A surface crowded with arginines and interspersed with acidic residues poses an awkward chemical problem: a binder must displace water from charged groups and repay that cost without bringing like charges together. The site here, a patch of helices and loops on a DNA-binding MarR family transcriptional regulator from Actinomycetes, was such a surface.

Target sequence: MTANSAWEALMAAHATLSREFATQDTWRELSRREYDAVYTLSKCPAPISVSELHRHVLLSQPALSRLVDRLVERGLVQRSADPGDGRVVLVSLTDHGRDTQRHVGRQHARNVARAVTSRLSPEELGQLEALCRKLALRTSA

Starting minibinder, 65 residues: MSKEEALKLGEKKVREIYEEKGAEGLNEKTFYKIRAQLANYLDIQDNEDELYEEFKKIFERIKSQ

A model of the two together, with the target as the first chain:
Amino acid sequence: MTANSAWEALMAAHATLSREFATQDTWRELSRREYDAVYTLSKCPAPISVSELHRHVLLSQPALSRLVDRLVERGLVQRSADPGDGRVVLVSLTDHGRDTQRHVGRQHARNVARAVTSRLSPEELGQLEALCRKLALRTSA
Amino acid sequence: MSKEEALKLGEKKVREIYEEKGAEGLNEKTFYKIRAQLANYLDIQDNEDELYEEFKKIFERIKSQ
Repeated sequence: MTANSAWEALMAAHATLSREFATQDTWRELSRREYDAVYTLSKCPAPISVSELHRHVLLSQPALSRLVDRLVERGLVQRSADPGDGRVVLVSLTDHGRDTQRHVGRQHARNVARAVTSRLSPEELGQLEALCRKLALRTSA
Repeated sequence: MSKEEALKLGEKKVREIYEEKGAEGLNEKTFYKIRAQLANYLDIQDNEDELYEEFKKIFERIKSQ
């Protein structure tokens, strides 16, 4: 059926490219999971709770908590108290964490661009983006 | 790739650095770089803590030999 074949093609494309990116020497000292957390924090204008960070990453809450502890220990992430509730712990990037994110992110973006533009025309990339956004659209209850 | 296979690969990479540069080549930068490579080869599961602890033992053992 055309729908199943399209879904399988999307999954295969993602798996193939993800495997290619994972082996590239762009990550420096970050795993992909660590980069996902660091990237998420880089997009936040203010410190957020670990619970809020958890909503944006594909990790169990205990695994995320331990990963954050290691990033704090490495000086990439810092903790602060919520001004509105001193019992709430917030997390944000340090200057070192922001520098690391920018460096890895630029190289990763270049590798993504190279991989996709070698396979697809600009028109096809626009079509791909539009289709994937439609698929990602949340259905309201 | 299994955790055991990833740890074998990690040990090989650490020994290669030690053979070329000695203990001075085994520092925080090389530790995290190799650990990140191994973590990226493994599936998305919650394996990073176990990998970290076991790889750290291998790394320190070779560095101190």

All structures and binding effects described here were computed, and none was measured experimentally. Each candidate was made from the best design so far, the incumbent, and compared with it.

## Candidate 1

With p.Tyr32Gln, the predicted hold on the target was far firmer than the starting design's. The start had no reliable binding pose, whereas Gln32, in binder helix 2, lay against target Glu29 and Arg74. A slimmer, neutral amide plausibly suited these opposite charges better than an aromatic ring. This became the incumbent.

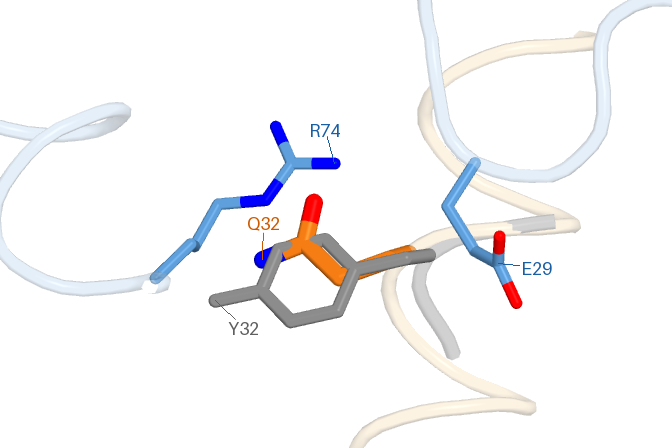
The p.Tyr32Gln substitution, old side chain gray and new orange, with target Glu29 and Arg74 in blue. Each close-up shows one of several predicted models, with close polar atoms joined by dashes; the text goes by what most predictions agree on, which may be fewer bonds.

## Candidate 2

The substitution p.Asn40Asp was predicted to make a looser binder. Both versions of this helix 2 residue touched target Ser31 and hydrogen-bonded to the target's Arg32 backbone. Polar contacts appeared elsewhere with target Arg33 and Ser60, while binder Ala36 left target Glu29. That exchange did not clearly explain the decline, and Asn40 stayed.

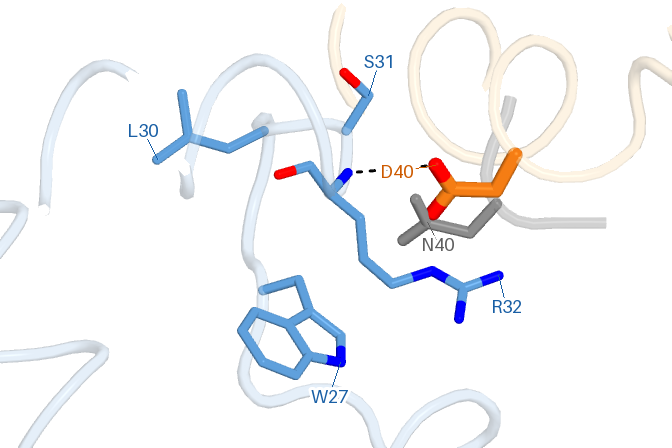
Binder p.Asn40Asp beside target Trp27, Leu30, Ser31 and Arg32.

## Candidate 3

For p.Gln32Leu + p.Arg35Ile + p.Asp46Ser + p.Asp49Gln, the computed binding verdict was strongly unfavorable. No dependable pose remained. In the incumbent, binder Arg35 formed a salt bridge with target Glu34, and Asp49, in binder helix 3, paired with target Arg66 and Arg70. Removing those charges probably hurt, though no single substitution could be blamed.

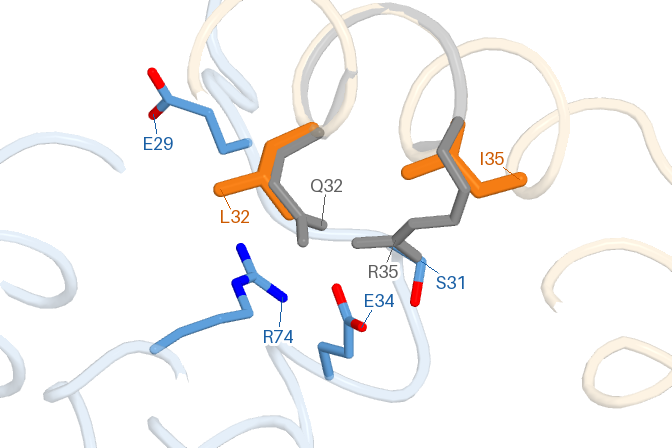
Binder p.Gln32Leu + p.Arg35Ile overlaid on the incumbent's pose, near target Glu29, Glu34 and Arg74.

## Candidate 4

The modelled complex bearing p.Lys33Tyr + p.Ala36Tyr was far looser than the incumbent's, with no trustworthy pose. On helix 2, binder Lys33 had paired with target Asp25, and binder Ala36 had nestled against target Glu29 and Leu30. The tyrosines removed a charge and may have crowded a close approach.

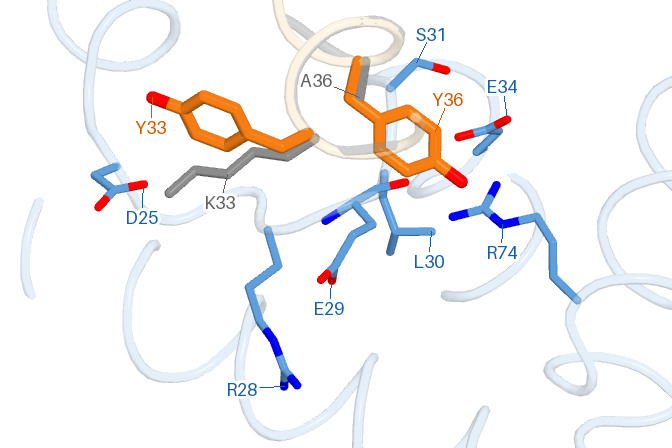
Binder p.Lys33Tyr + p.Ala36Tyr overlaid on the incumbent's pose, near target Asp25, Glu29 and Leu30.

## Candidate 5

With p.Lys29Glu + p.Lys33Pro, the predicted hold was neither firmer nor looser. Binder position 29 lost a glancing contact with target Glu29, and position 33 traded its salt bridge for packing against target Arg28. A new bridge from binder Glu48 to target Arg33 may have compensated. The incumbent stayed.

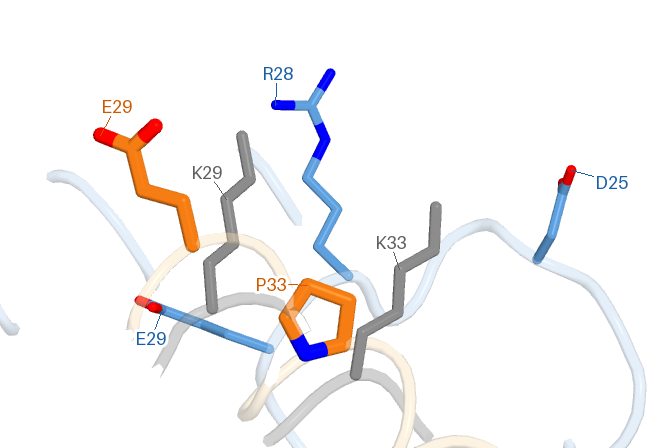
Binder p.Lys29Glu + p.Lys33Pro with target Asp25, Arg28 and Glu29.

## Candidate 6

The substitution p.Arg35Lys was expected to make a far looser binder. Arg35, on binder helix 2, had engaged both target Glu34 and the backbone of target Glu29; with lysine, the pose became uncertain. Since the charge was preserved, arginine's reach and branched hydrogen-bond donors probably mattered.

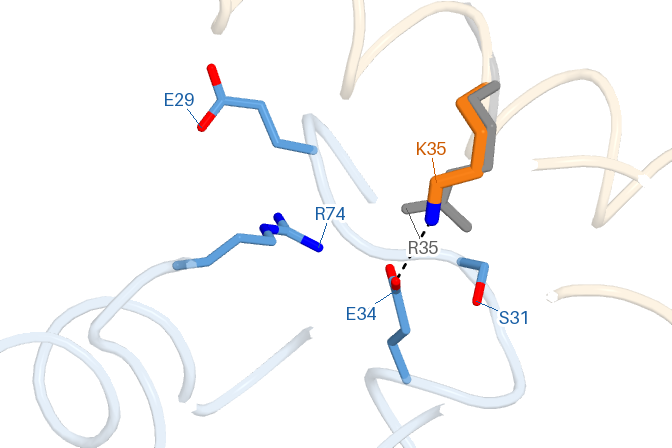
Binder p.Arg35Lys among target Glu29, Ser31, Glu34 and Arg74.

## Candidate 7

For p.Glu19Lys, the predicted binding verdict was neutral. This position in binder helix 1 made no lasting target contact with either charge, and the substitution was not kept.

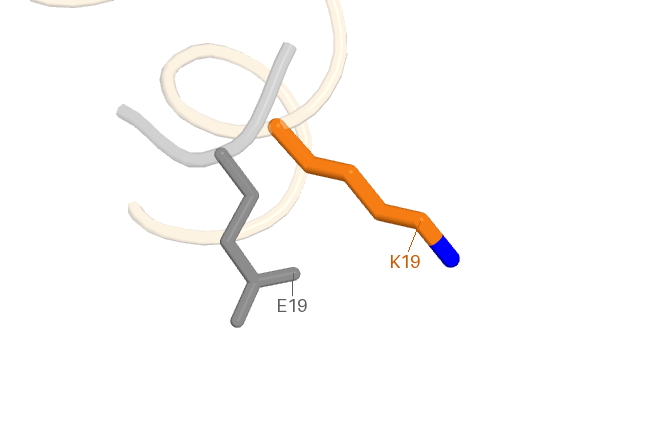
Binder p.Glu19Lys, with no target residue near enough to draw.

## Candidate 8

The complex carrying p.Arg35Trp + p.Ala39Arg + p.Asn40Glu + p.Gln45Met was computed to be far looser, and its geometry was unresolved. Binder Arg35 was gone, and a long side chain replaced Ala39, which had grazed target Ser31. The binder amides against target Ser31 and Arg33 changed too, so the causes were inseparable.

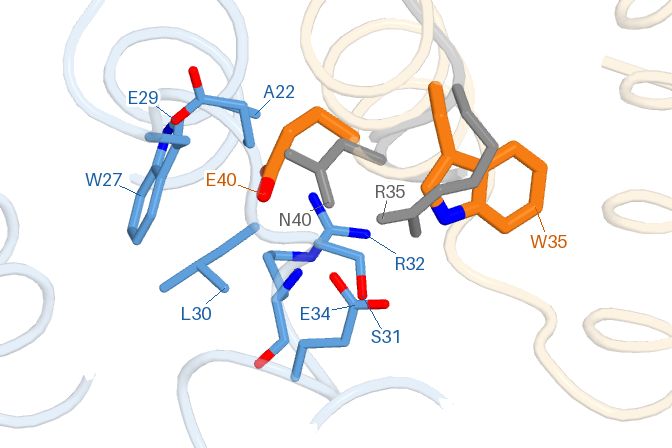
Binder p.Arg35Trp + p.Asn40Glu overlaid on the incumbent's pose, near target Glu29, Ser31, Arg32 and Glu34.

## Candidate 9

Judged against the incumbent, the p.Gln32Glu variant's predicted hold was looser. Binder Glu32 still touched target Glu29 and Arg74 and even gained a salt bridge to the latter. Desolvating a carboxylate beside target Glu29 may have cost more than the bridge returned.

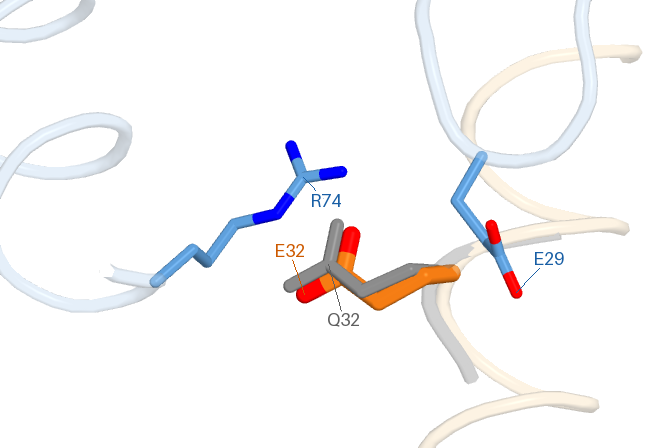
Binder p.Gln32Glu beside target Glu29 and Arg74.

## Candidate 10

The substitution p.Gln32Asp made a looser binder in the model. The shorter acid also touched target Glu29 and bridged to target Arg74, while binder Asn40 lost its packing against target Ser31. Together, the two acids suggested that this position preferred a neutral amide.

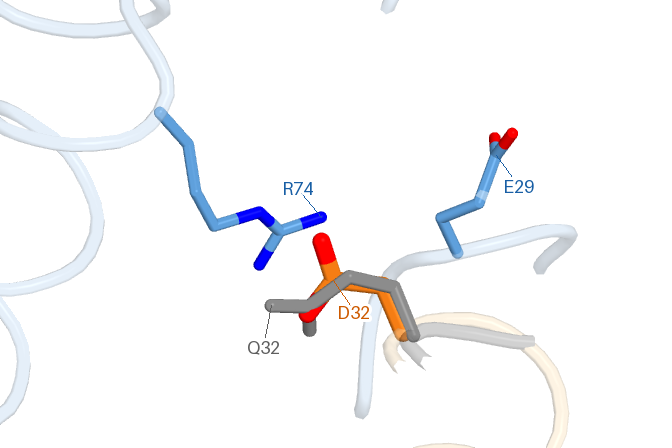
Binder p.Gln32Asp beside target Glu29 and Arg74.

## Candidate 11

For p.Asn40His + p.Tyr41Gln + p.Gln45Ala + p.Asn47Leu, the computed binding verdict was favorable. Binder His40 spread across target Trp27, Ser31 and Arg32, and its hydrogen bond went to the backbone of target Leu30 instead of Arg32. In binder helix 3, Ala45 retained the contact with target Arg33, and Asp46 gained hydrogen bonds to target Ser60. Binder positions 41 and 47 had no stable target contact before or after.

An imidazole offers both a flat face and hydrogen bonding, making His40 a plausible contributor, although it was never tested alone. All four substitutions entered the new incumbent.

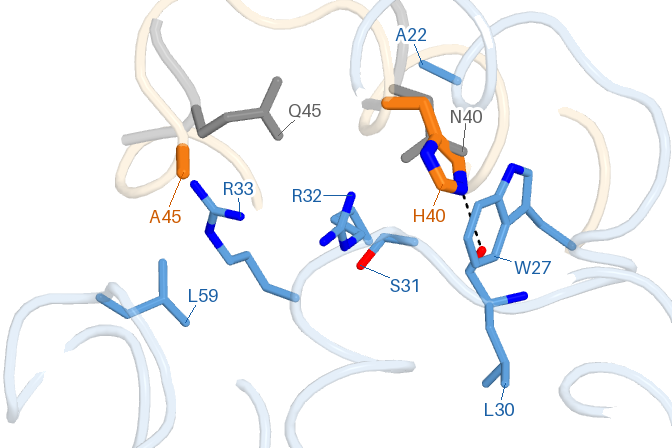
Binder p.Asn40His + p.Gln45Ala with target Trp27, Leu30, Ser31, Arg32 and Arg33.

## Candidate 12

The predicted complex with p.Arg35Tyr + p.His40Arg was far looser than the incumbent's and lacked a credible pose. Tyrosine could not reproduce the salt bridge to target Glu34, and the new arginine may have been unwelcome near target Arg32.

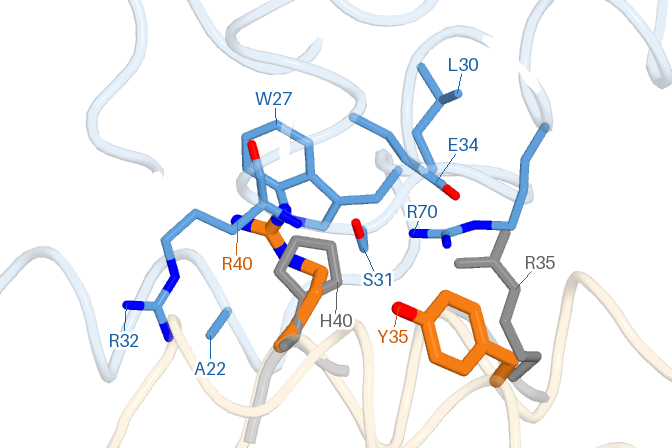
Binder p.Arg35Tyr + p.His40Arg with target Trp27, Arg32, Glu34 and Arg70.

## Candidate 13

With p.Lys29Asp + p.Gln32Asp, the modelled hold was far looser, and the binder could not be placed reliably. Both original side chains had met target Glu29, the lysine only lightly, so two added carboxylates plausibly repelled it.

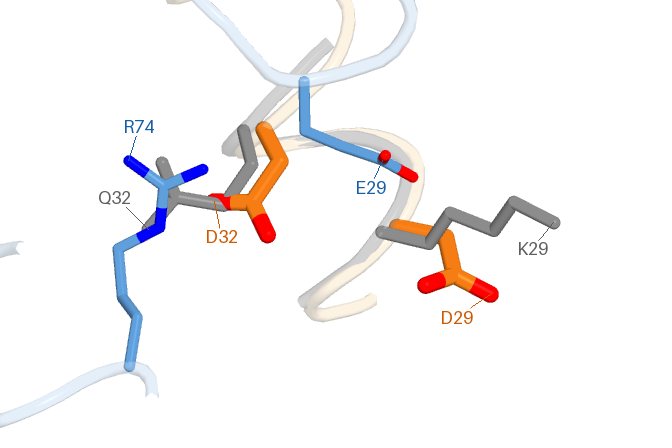
Binder p.Lys29Asp + p.Gln32Asp overlaid on the incumbent's pose, near target Glu29 and Arg74.

## Candidate 14

The substitution p.Gln32Arg was predicted to make a far looser binder. No convincing pose survived. Where glutamine had rested against target Glu29 and Arg74, a longer, positive side chain may have crowded or repelled the target arginine. Neither charge had improved on the amide.

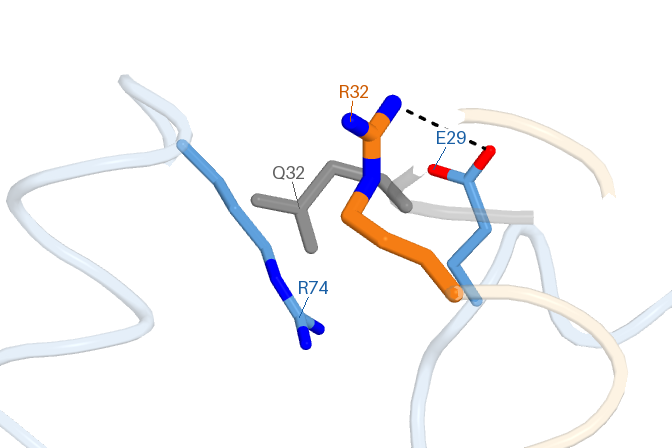
Binder p.Gln32Arg beside target Glu29 and Arg74.

## Candidate 15

For p.Gln32Asn + p.His40Tyr + p.Ala45Asp + p.Asp49Glu, the predicted binding verdict was strongly unfavorable, with no settled pose. The set shortened the amide facing target Glu29, enlarged the ring against target Trp27, added an acid by target Arg33 and lengthened the one pairing with target Arg66 and Arg70. Altered fit was a possible cause, but its source was unclear.

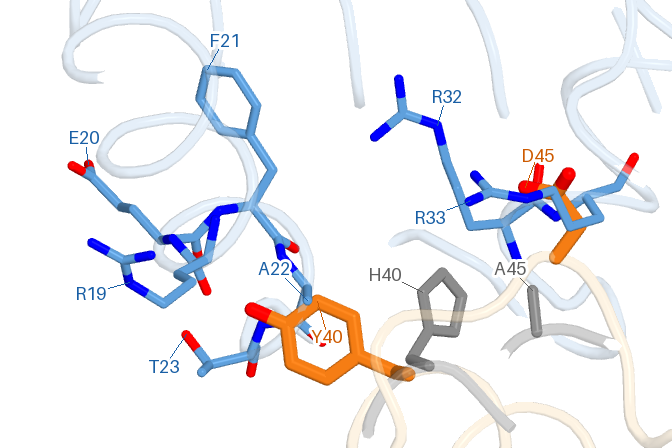
Binder p.His40Tyr + p.Ala45Asp overlaid on the incumbent's pose, near target Ala22, Arg32 and Arg33.

## Candidate 16

The complex bearing p.Arg35Tyr + p.Ala45Lys + p.Asp46Gln + p.Glu53Gln was expected to be far looser, and its pose was uncertain. Besides losing Arg35, the binder gave up acids that had engaged target Ser60 and Arg70 and gained a lysine at its contact with target Arg33. A more positive helix 3 probably suited this basic surface poorly.

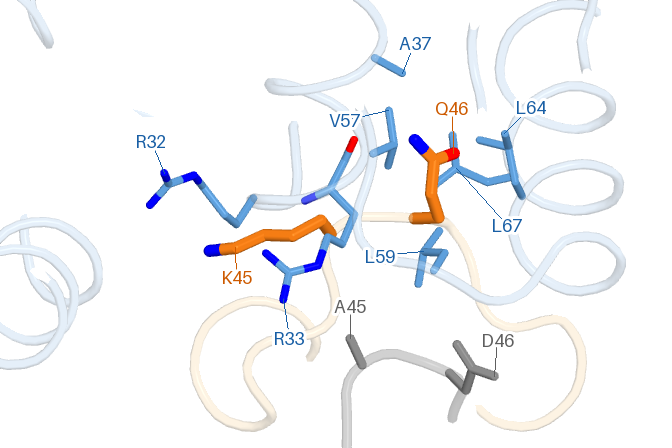
Binder p.Ala45Lys + p.Asp46Gln overlaid on the incumbent's pose, near target Arg32, Arg33 and Leu59.

## Candidate 17

Against the incumbent, the p.Asp46Glu variant's computed hold was about the same. The longer acid on binder helix 3 kept the hydrogen bond to the backbone of target Ser60 but lost the one to its side chain, apparently at little cost. The incumbent stayed.

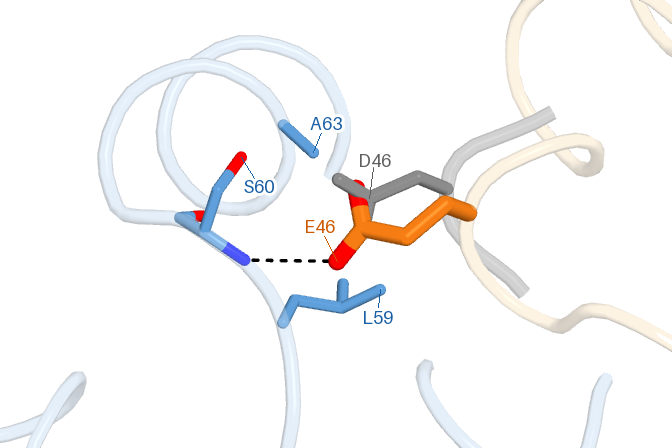
Binder p.Asp46Glu with target Leu59, Ser60 and Ala63.

## Candidate 18

The pair p.Ile44Asp + p.Asp46Glu was predicted to make a tighter binder. Glu46 matched the aspartate's hydrogen bonds to the backbone and side chain of target Ser60 and added packing against it. Since Glu46 alone had been neutral, the gain seemed to require Asp44, although this binder loop position had no persistent target contact either way. It may have adjusted the start of helix 3 or attracted the basic site from a distance. Both substitutions were carried forward.

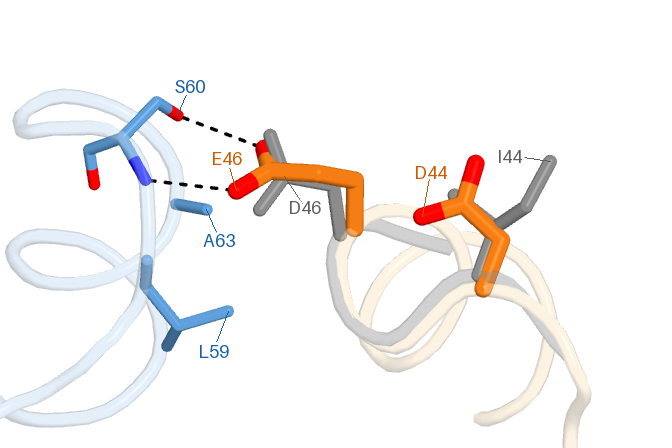
Binder p.Ile44Asp + p.Asp46Glu with target Leu59, Ser60 and Ala63.

## Candidate 19

For p.Gln32His + p.Lys33Glu + p.Glu46Phe + p.Tyr52Trp, the modelled binding verdict was strongly unfavorable. Binder His32 still met target Glu29 and Arg74, and binder Trp52 still met target Arg70. However, binder position 33 exchanged its bridge to target Asp25 for a like-charge approach to target Glu29, and Phe46 merely brushed target Arg33, with no bonds to target Ser60. Binder Ala45 and Asp49 also lost their packing against target Arg33 and Arg66, respectively. These losses probably added up.

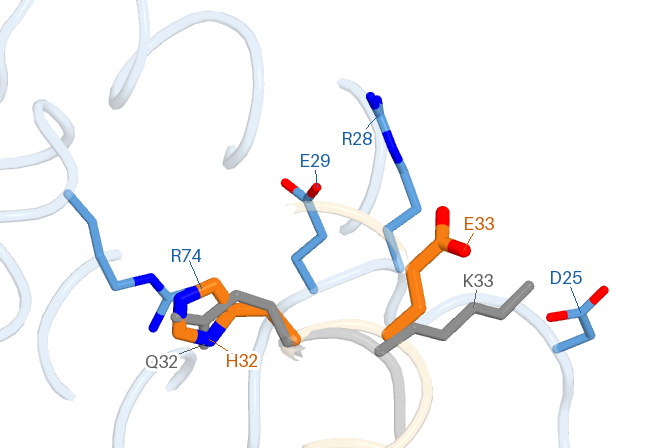
Binder p.Gln32His + p.Lys33Glu with target Asp25, Arg28, Glu29 and Arg74.

## What the target wanted

The best design overall was candidate 18, predicted to bind far better than the start. It carried p.Tyr32Gln + p.Asn40His + p.Tyr41Gln + p.Ile44Asp + p.Gln45Ala + p.Asp46Glu + p.Asn47Leu.

Final sequence: MSKEEALKLGEKKVREIYEEKGAEGLNEKTFQKIRAQLAHQLDDAELEDELYEEFKKIFERIKSQ

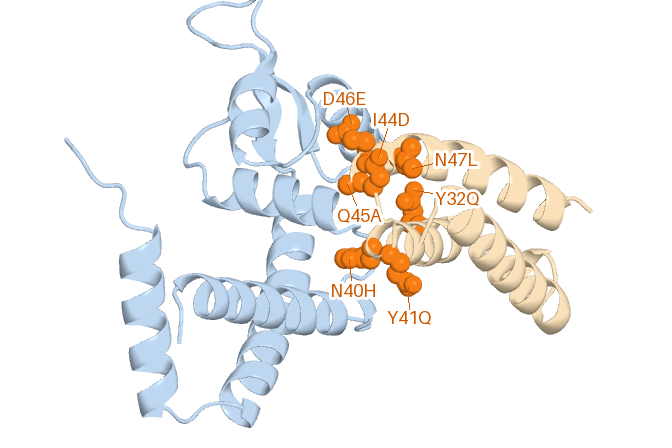
The final complex, target pale blue and binder pale orange, with side chains that differ from the start as orange spheres.

On binder helix 2, the predictions favored neutral Gln32 against target Glu29 and Arg74, and Arg35 engaging target Glu34 and the target's Glu29 backbone. Single substitutions supported both. With less direct evidence, they favored a small Ala36 against target Glu29 and Leu30, and His40 across target Ala22, Trp27, Ser31 and Arg32. Binder Lys33 paired with target Asp25, though one candidate did without that bridge at no apparent cost.

On binder helix 3, they favored acids: Glu46 at target Ser60, accompanied by Asp44 in the preceding loop, Asp49 at target Arg66 and Arg70, and Glu53 at target Arg70. Binder Glu48 hydrogen-bonded to target Ser31, while binder Ala45 and Tyr52 rested against target Arg33 and Arg70, respectively.

The predictions argued against a charge or tyrosine at binder position 32, aspartate at 40, and replacing Arg35, even with lysine. Combinations that stripped acids from helix 3 also fared badly. An extra salt bridge did not by itself improve predicted binding, probably because each new charge also had to suit its other neighbors.